# Fitting a minibinder to a response regulator

A protein surface that mixes oily and charged side chains poses a double problem: a partner must shield the oily groups from water without leaving the charges stranded. Here that surface belongs to a response regulator from Sphingobacteriaceae, possibly a single domain of it.

Target: MIDTNIEQQTICVIDDDKIQHFTIEKSIQMQGLTRNMICFENGEEAMTFFSTNTANASLLPDIIFLDINMPVVNGWQFLKQYELIKDQIKKEIKIYVVSSSINDSEIDQANSNIHVSGFLSKPLKPEKLREICTL

Starting minibinder, 73 residues: SPPDVDKLNGNQLVRLGKTIYDIAKRYGTIPKEDWNALERVAKRLKIEIKKTKSKKDLKSFKYHLKLFLEVLQ

Here is the predicted structure of the unmutated complex.
Amino acid sequence: MIDTNIEQQTICVIDDDKIQHFTIEKSIQMQGLTRNMICFENGEEAMTFFSTNTANASLLPDIIFLDINMPVVNGWQFLKQYELIKDQIKKEIKIYVVSSSINDSEIDQANSNIHVSGFLSKPLKPEKLREICTL
Amino acid sequence: SPPDVDKLNGNQLVRLGKTIYDIAKRYGTIPKEDWNALERVAKRLKIEIKKTKSKKDLKSFKYHLKLFLEVLQ
């Protein structure tokens, strides 16, 4: 039997909105996507986790859903700090910026960041989540 | 882990209710008539938040959210 737990993808949600955490968790569960999930309520907690674990790729997520508007360390500040440690991380991590508003400035800023794989609007539709998780 | 319903504000409660409704509607996990009742309470609560708070409707809404969260776990 293949040990799928070693190859199972981990999704990270960085968002101060616990309802967003719940929504993504249930969408994964109800669609049978079988993913590990870790959640942070702000960018500071998330950055501490990544900074502490740069050498342990198996502990780091494969996909990040990053909210822009968070207290303490917002999504843009998170991306700036992430850039400083990215070269130490021994895996590809896809980062999707998530926003509840449609703002051309935010879209342009996300599209210009080399670490950002895409920009998504809230609420994150189950079909889009499945598409991202099965790439 | 499910949200703590007792720590959510009114806007968060309405969004949670809508999320639960959308999940149940898409996957058919709760009878339609029960969701119609929850939707009616959520609409009334949204109106009450706009004008003034109704503590009775809020308490009833929280109770139903807790019941439906148990079903989804």

Every structure and effect below comes from comparing computer predictions, not from measurement. Each mutant is made from the current lead, the best design so far, and its replacements carry forward only if it improves on that lead. The starting design has no reliably predicted position on the target.

## 1. R15Y+L16K+Q73H

Two replacements fall in the binder's first helix and one at its tail, all without known contacts. Together they are predicted to weaken binding. The mutant cannot be placed reliably either, so contacts offer no explanation.

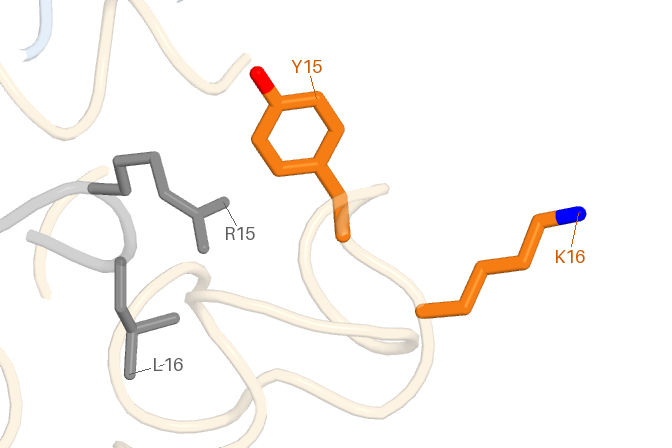
An overlay of R15Y+L16K, with old side chains gray and new ones orange; target residues, blue elsewhere, are too distant to draw. Each close-up shows one of several predicted models, with close polar atoms joined by dashes; only those that persist from model to model count as bonds in the text.

## 2. I23R+L69I+Q73A

This mutant adds a charge to helix 1, reshapes a leucine in helix 3 and trims the last side chain. Predicted binding weakens, and the binder's position stays uncertain.

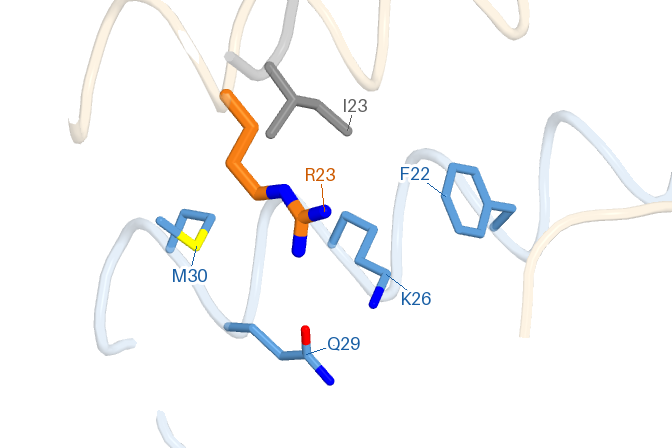
I23R with target F22, K26, Q29 and M30.

## 3. L8V+Q12I+Y27R

Binder loop residue L8 shrinks, while helix 1 trades a polar residue for an oily one and a ring for a charge. The set is predicted to weaken binding, with no dependable interface to show why.

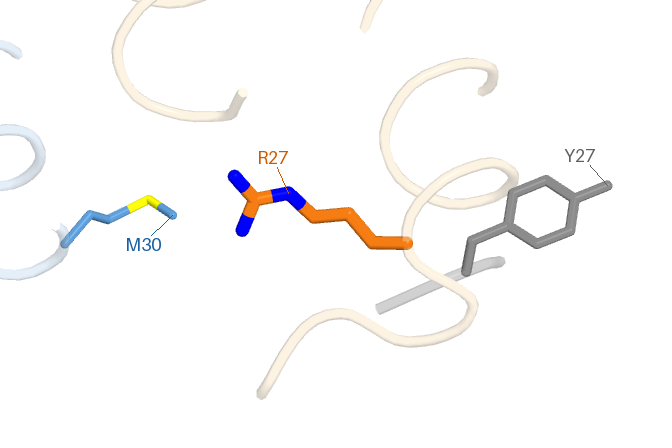
An overlay of Y27R with target M30.

## 4. I23Q+Y27M+L69M

Flexible side chains replace binder I23 and Y27 in helix 1 and L69 in helix 3. Binding is expected to weaken, and the docking remains unresolved.

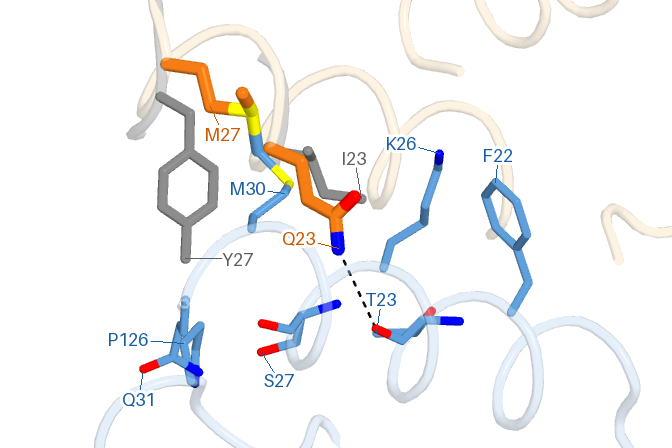
I23Q+Y27M among target residues including F22, K26, M30 and Q31.

## 5. P3E+L8Y+Q12R

The binder's opening loop gains an acid and a ring, and helix 1 gains an arginine. Computed binding is weaker, again without contacts firm enough to interpret.

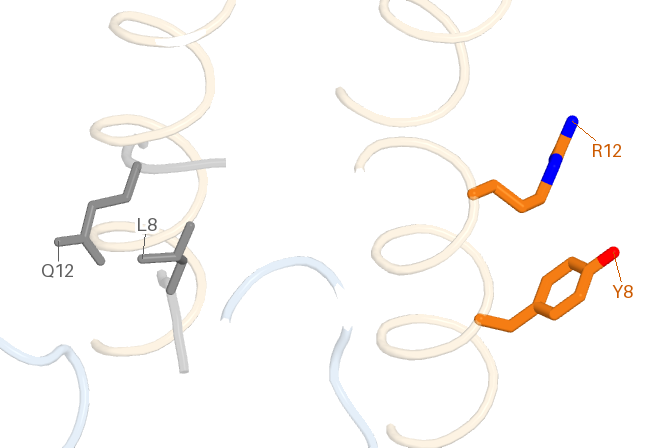
An overlay of L8Y+Q12R, with no target residue near enough to draw.

## 6. I23V

Binder I23 in helix 1 loses a single carbon. This alone is predicted to weaken binding, though the uncertain structure supplies no reason.

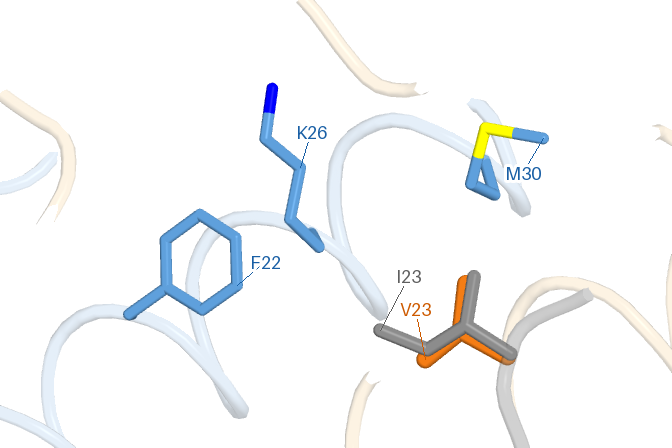
I23V with target F22, K26 and M30.

## 7. R15F

An aromatic ring replaces the charged R15 in the binder's first helix. Predicted binding weakens and the placement stays doubtful, leaving the starting design as the current lead.

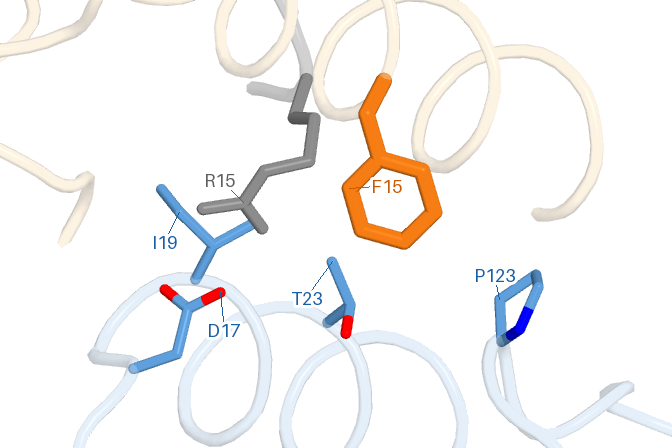
R15F with target D17, I19, T23 and P123.

## 8. Q12W

Binder Q12, also in helix 1, becomes tryptophan. This is predicted to strengthen binding greatly, and the mutant becomes the current lead.

The binder now takes a definite position, with W12 resting against target D17 and I19. The broad ring probably covers enough surface to favor one arrangement.

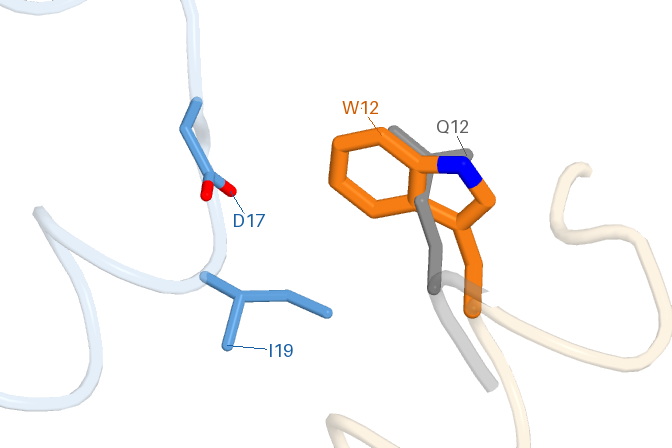
Q12W with target D17 and I19.

## 9. R15A+I23V+E33R

In the current lead, R15 forms a salt bridge with target D17 and touches target I19. Binder I23 lies against target K26 and M30, and E33 in helix 2 pairs with that same lysine.

Replacing all three is predicted to weaken binding sharply, and the definite placement disappears. Removing the partners of two target charges is a plausible cause, though the effects cannot be separated.

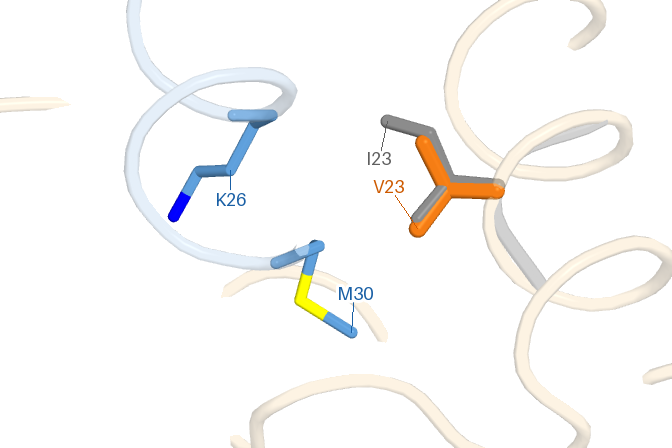
An overlay of I23V with target K26 and M30.

## 10. W12Q+L16F+K56S

Binder W12 covers target D17 and I19, L16 touches target F22, and K56 in helix 3 has no lasting contact. The combination is predicted to strengthen binding and becomes the current lead.

The restored Q12 only grazes target I19, but F16 spans both I19 and F22. Binder P3 also reaches I19, and binder T19 gains a hydrogen bond to target T23, while binder S1 and P31 lose contacts with target E25 and M30, respectively. The new ring may take over the tryptophan's anchoring role, although L16F is not tested alone.

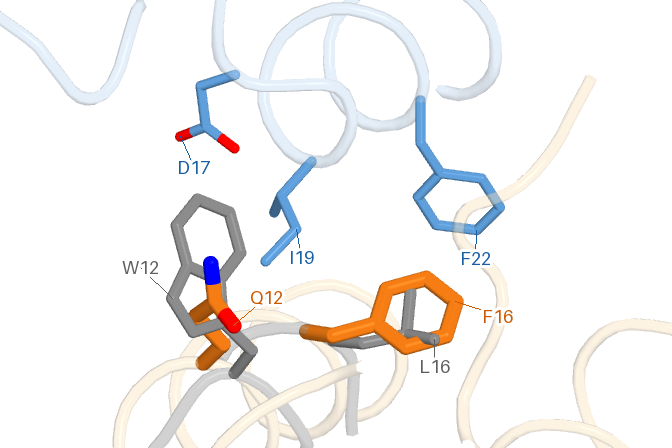
W12Q+L16F with target D17, I19 and F22.

## 11. R15I+T29E+I30L

Binder R15 pairs with target D17, while loop residues T29 and I30 brush target M30. The replacements are predicted to weaken binding greatly.

I15 still touches target I19 but cannot form a salt bridge, a likely contributor. Binder L30 slips away from the target, and the hydrogen bond to target T23 is lost too.

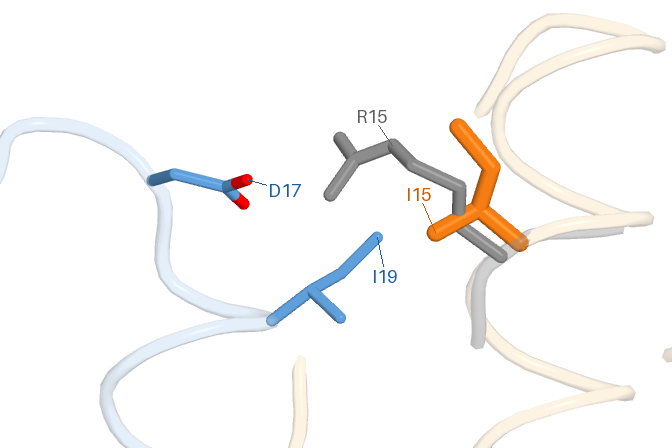
R15I with target D17 and I19.

## 12. P3I+R15Q+R26K

Binder P3 sits against target K18, I19 and F22, and R15 pairs with target D17. Binder R26, late in helix 1, lies on target P126 and pairs with E127. Predicted binding weakens.

I3 keeps the proline's partners, Q15 hydrogen-bonds to D17, and the new lysine retains only P126. The loss of both salt bridges probably matters, and lysine may be too short to reach E127.

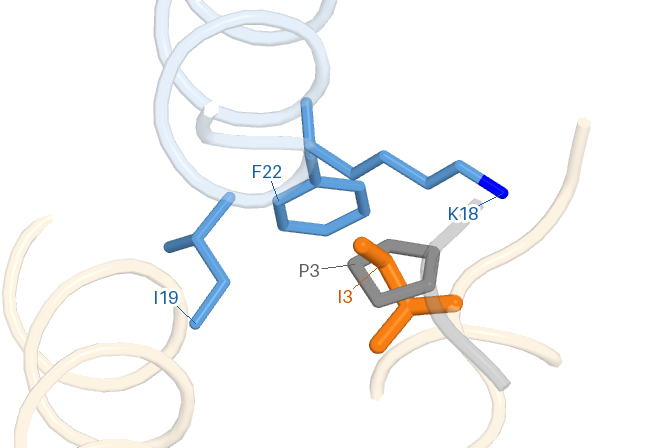
P3I with target K18, I19 and F22.

## 13. E33D

Binder E33, which only skims target K26 in the current lead, is shortened by one carbon. Predicted binding is essentially unchanged, so the lead stays. D33 makes no lasting contact, but there was apparently little to lose.

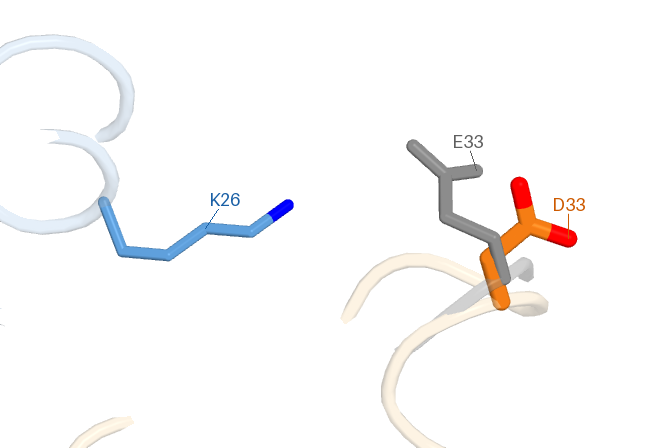
E33D with target K26.

## 14. F16W+T19V+R26H

Binder F16 covers target I19 and F22, binder T19 meets target F22 and T23, and binder R26 pairs with target E127. This mutant is predicted to weaken binding severely.

W16 additionally reaches target K18, V19 touches only target I19, and H26 loses the salt bridge. Binder P3 loses all its packing, despite gains for binder S1 and Y27. The larger ring may crowd out the proline.

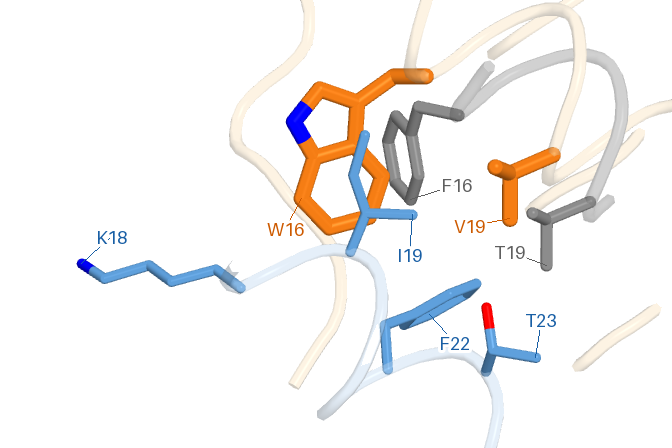
F16W+T19V with target K18, I19, F22 and T23.

## 15. P3I+R26W+D34K

Binder P3 and R26 change again, now alongside D34 in helix 2, which touches target F22 and forms a salt bridge with target K26. Computed binding is far weaker.

The binder shifts, W26 leaves target P126 and E127 for M30, and K34 puts a positive charge near target K26. Lost pairing and added repulsion are likely reasons.

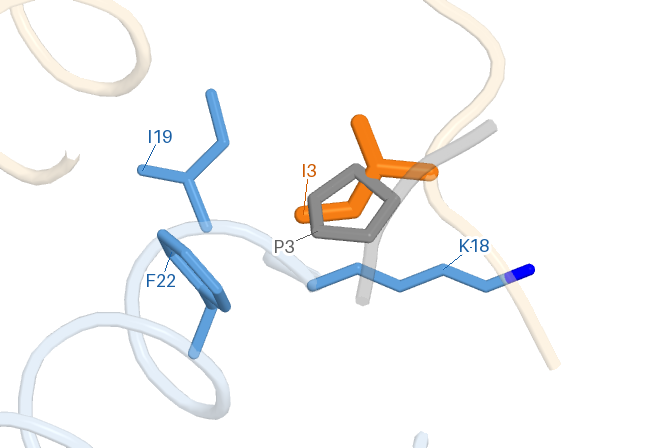
P3I with target K18, I19 and F22.

## 16. P2V+R26I+D34I

Branched, oily residues replace binder P2, which grazes target F22, and binder R26 and D34, the partners of target E127 and K26. The set is predicted to weaken binding greatly, and no reliable placement survives. Presumably hydrocarbon cannot stand in for these charge pairs.

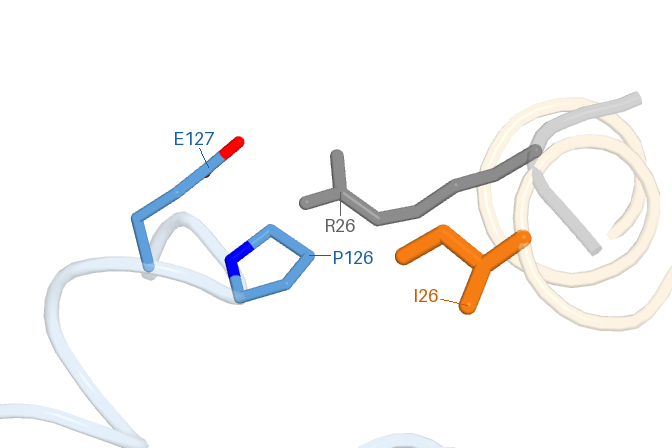
An overlay of R26I with target P126 and E127.

## 17. T19I+I23M+R26G

Along helix 1, binder T19 hydrogen-bonds to target T23, I23 meets target K26 and M30, and R26 meets target P126 and E127. Binding is expected to weaken.

The new isoleucine packs without the hydrogen bond, methionine exchanges target M30 for F22, and glycine makes no lasting contact. The missing arginine may explain part of the decline.

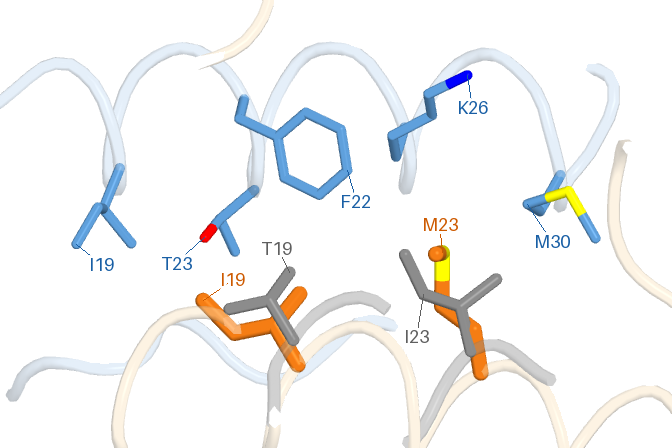
T19I+I23M with target I19, F22, T23, K26 and M30.

## 18. R15K+F16I+I23Q

Binder R15 pairs with target D17, F16 covers target I19 and F22, and I23 rests on target K26 and M30. These replacements are predicted to weaken binding sharply.

K15 and I16 keep the same partners, while Q23 retains only M30. That modest difference does not fully explain the drop, but a smaller side chain at 16 and a polar one at 23 may bury less oily surface.

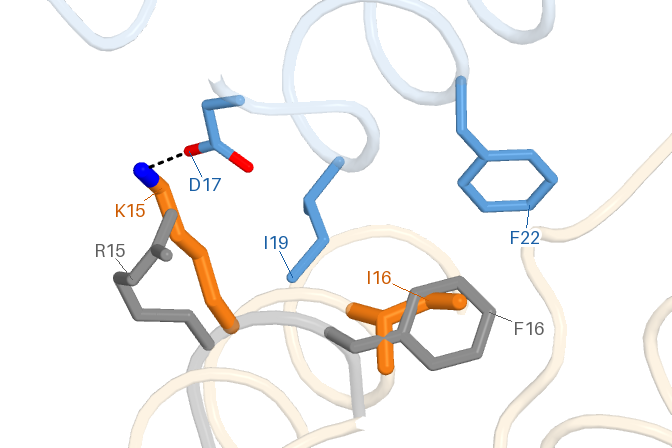
R15K+F16I with target D17, I19 and F22.

## 19. T19V+W35R+S54K

Binder T19 touches target F22 and hydrogen-bonds to target T23, whereas W35 in helix 2 and loop residue S54 have no lasting target contacts. The mutant is predicted to strengthen binding and becomes the current lead.

V19, similar in shape to threonine, keeps both neighbors without the hydrogen bond, and binder P31 regains target M30. That bond therefore seems dispensable. Valine cannot take sole credit, since it also appears in mutant 14 and the other replacements may act indirectly.

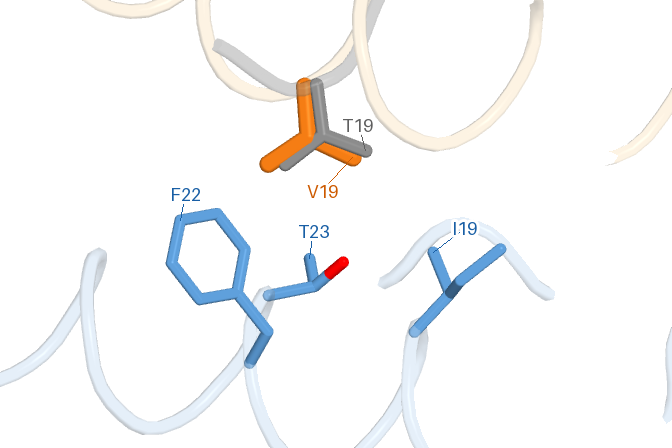
T19V with target I19, F22 and T23.

## What this target wants

Mutant 19 is the best design overall. It carries L16F+T19V+W35R+S54K+K56S relative to the start, with a confidently modelled interface and much stronger predicted binding.

Final design: SPPDVDKLNGNQLVRFGKVIYDIAKRYGTIPKEDRNALERVAKRLKIEIKKTKKKSDLKSFKYHLKLFLEVLQ

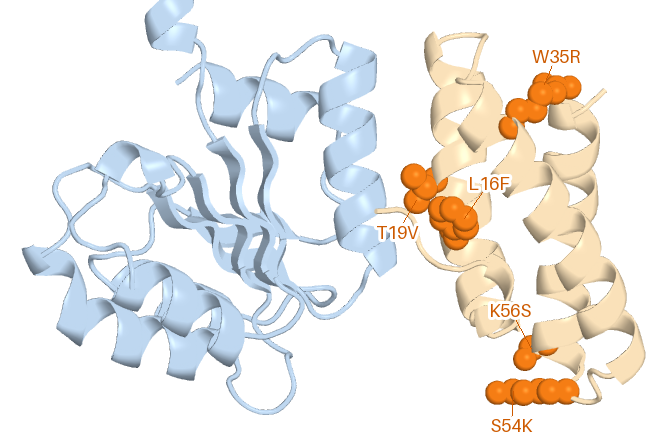
The final complex, with the target pale blue, the binder pale orange and side chains that differ from the start as orange spheres.

The predictions favor a nonpolar stripe along the binder's first helix. F16 covers target I19 and F22, helped by binder P2, P3, Q12 and I20. A small branched residue at binder position 19 fits against target F22 and T23, while binder I23, Y27 and P31 gather around target M30.

Around that stripe, they favor complementary charges: arginines at binder positions 15 and 26 for target D17 and E127, and acids at 33 and 34 for target K26. Position 33 tolerates either acid where tested.

The cautions come mostly from combined replacements, so they are tentative. The predictions disfavor giving up either arginine, even for lysine, putting a positive or oily residue at 34, shrinking I23 or making it polar, and exchanging F16 for tryptophan or isoleucine.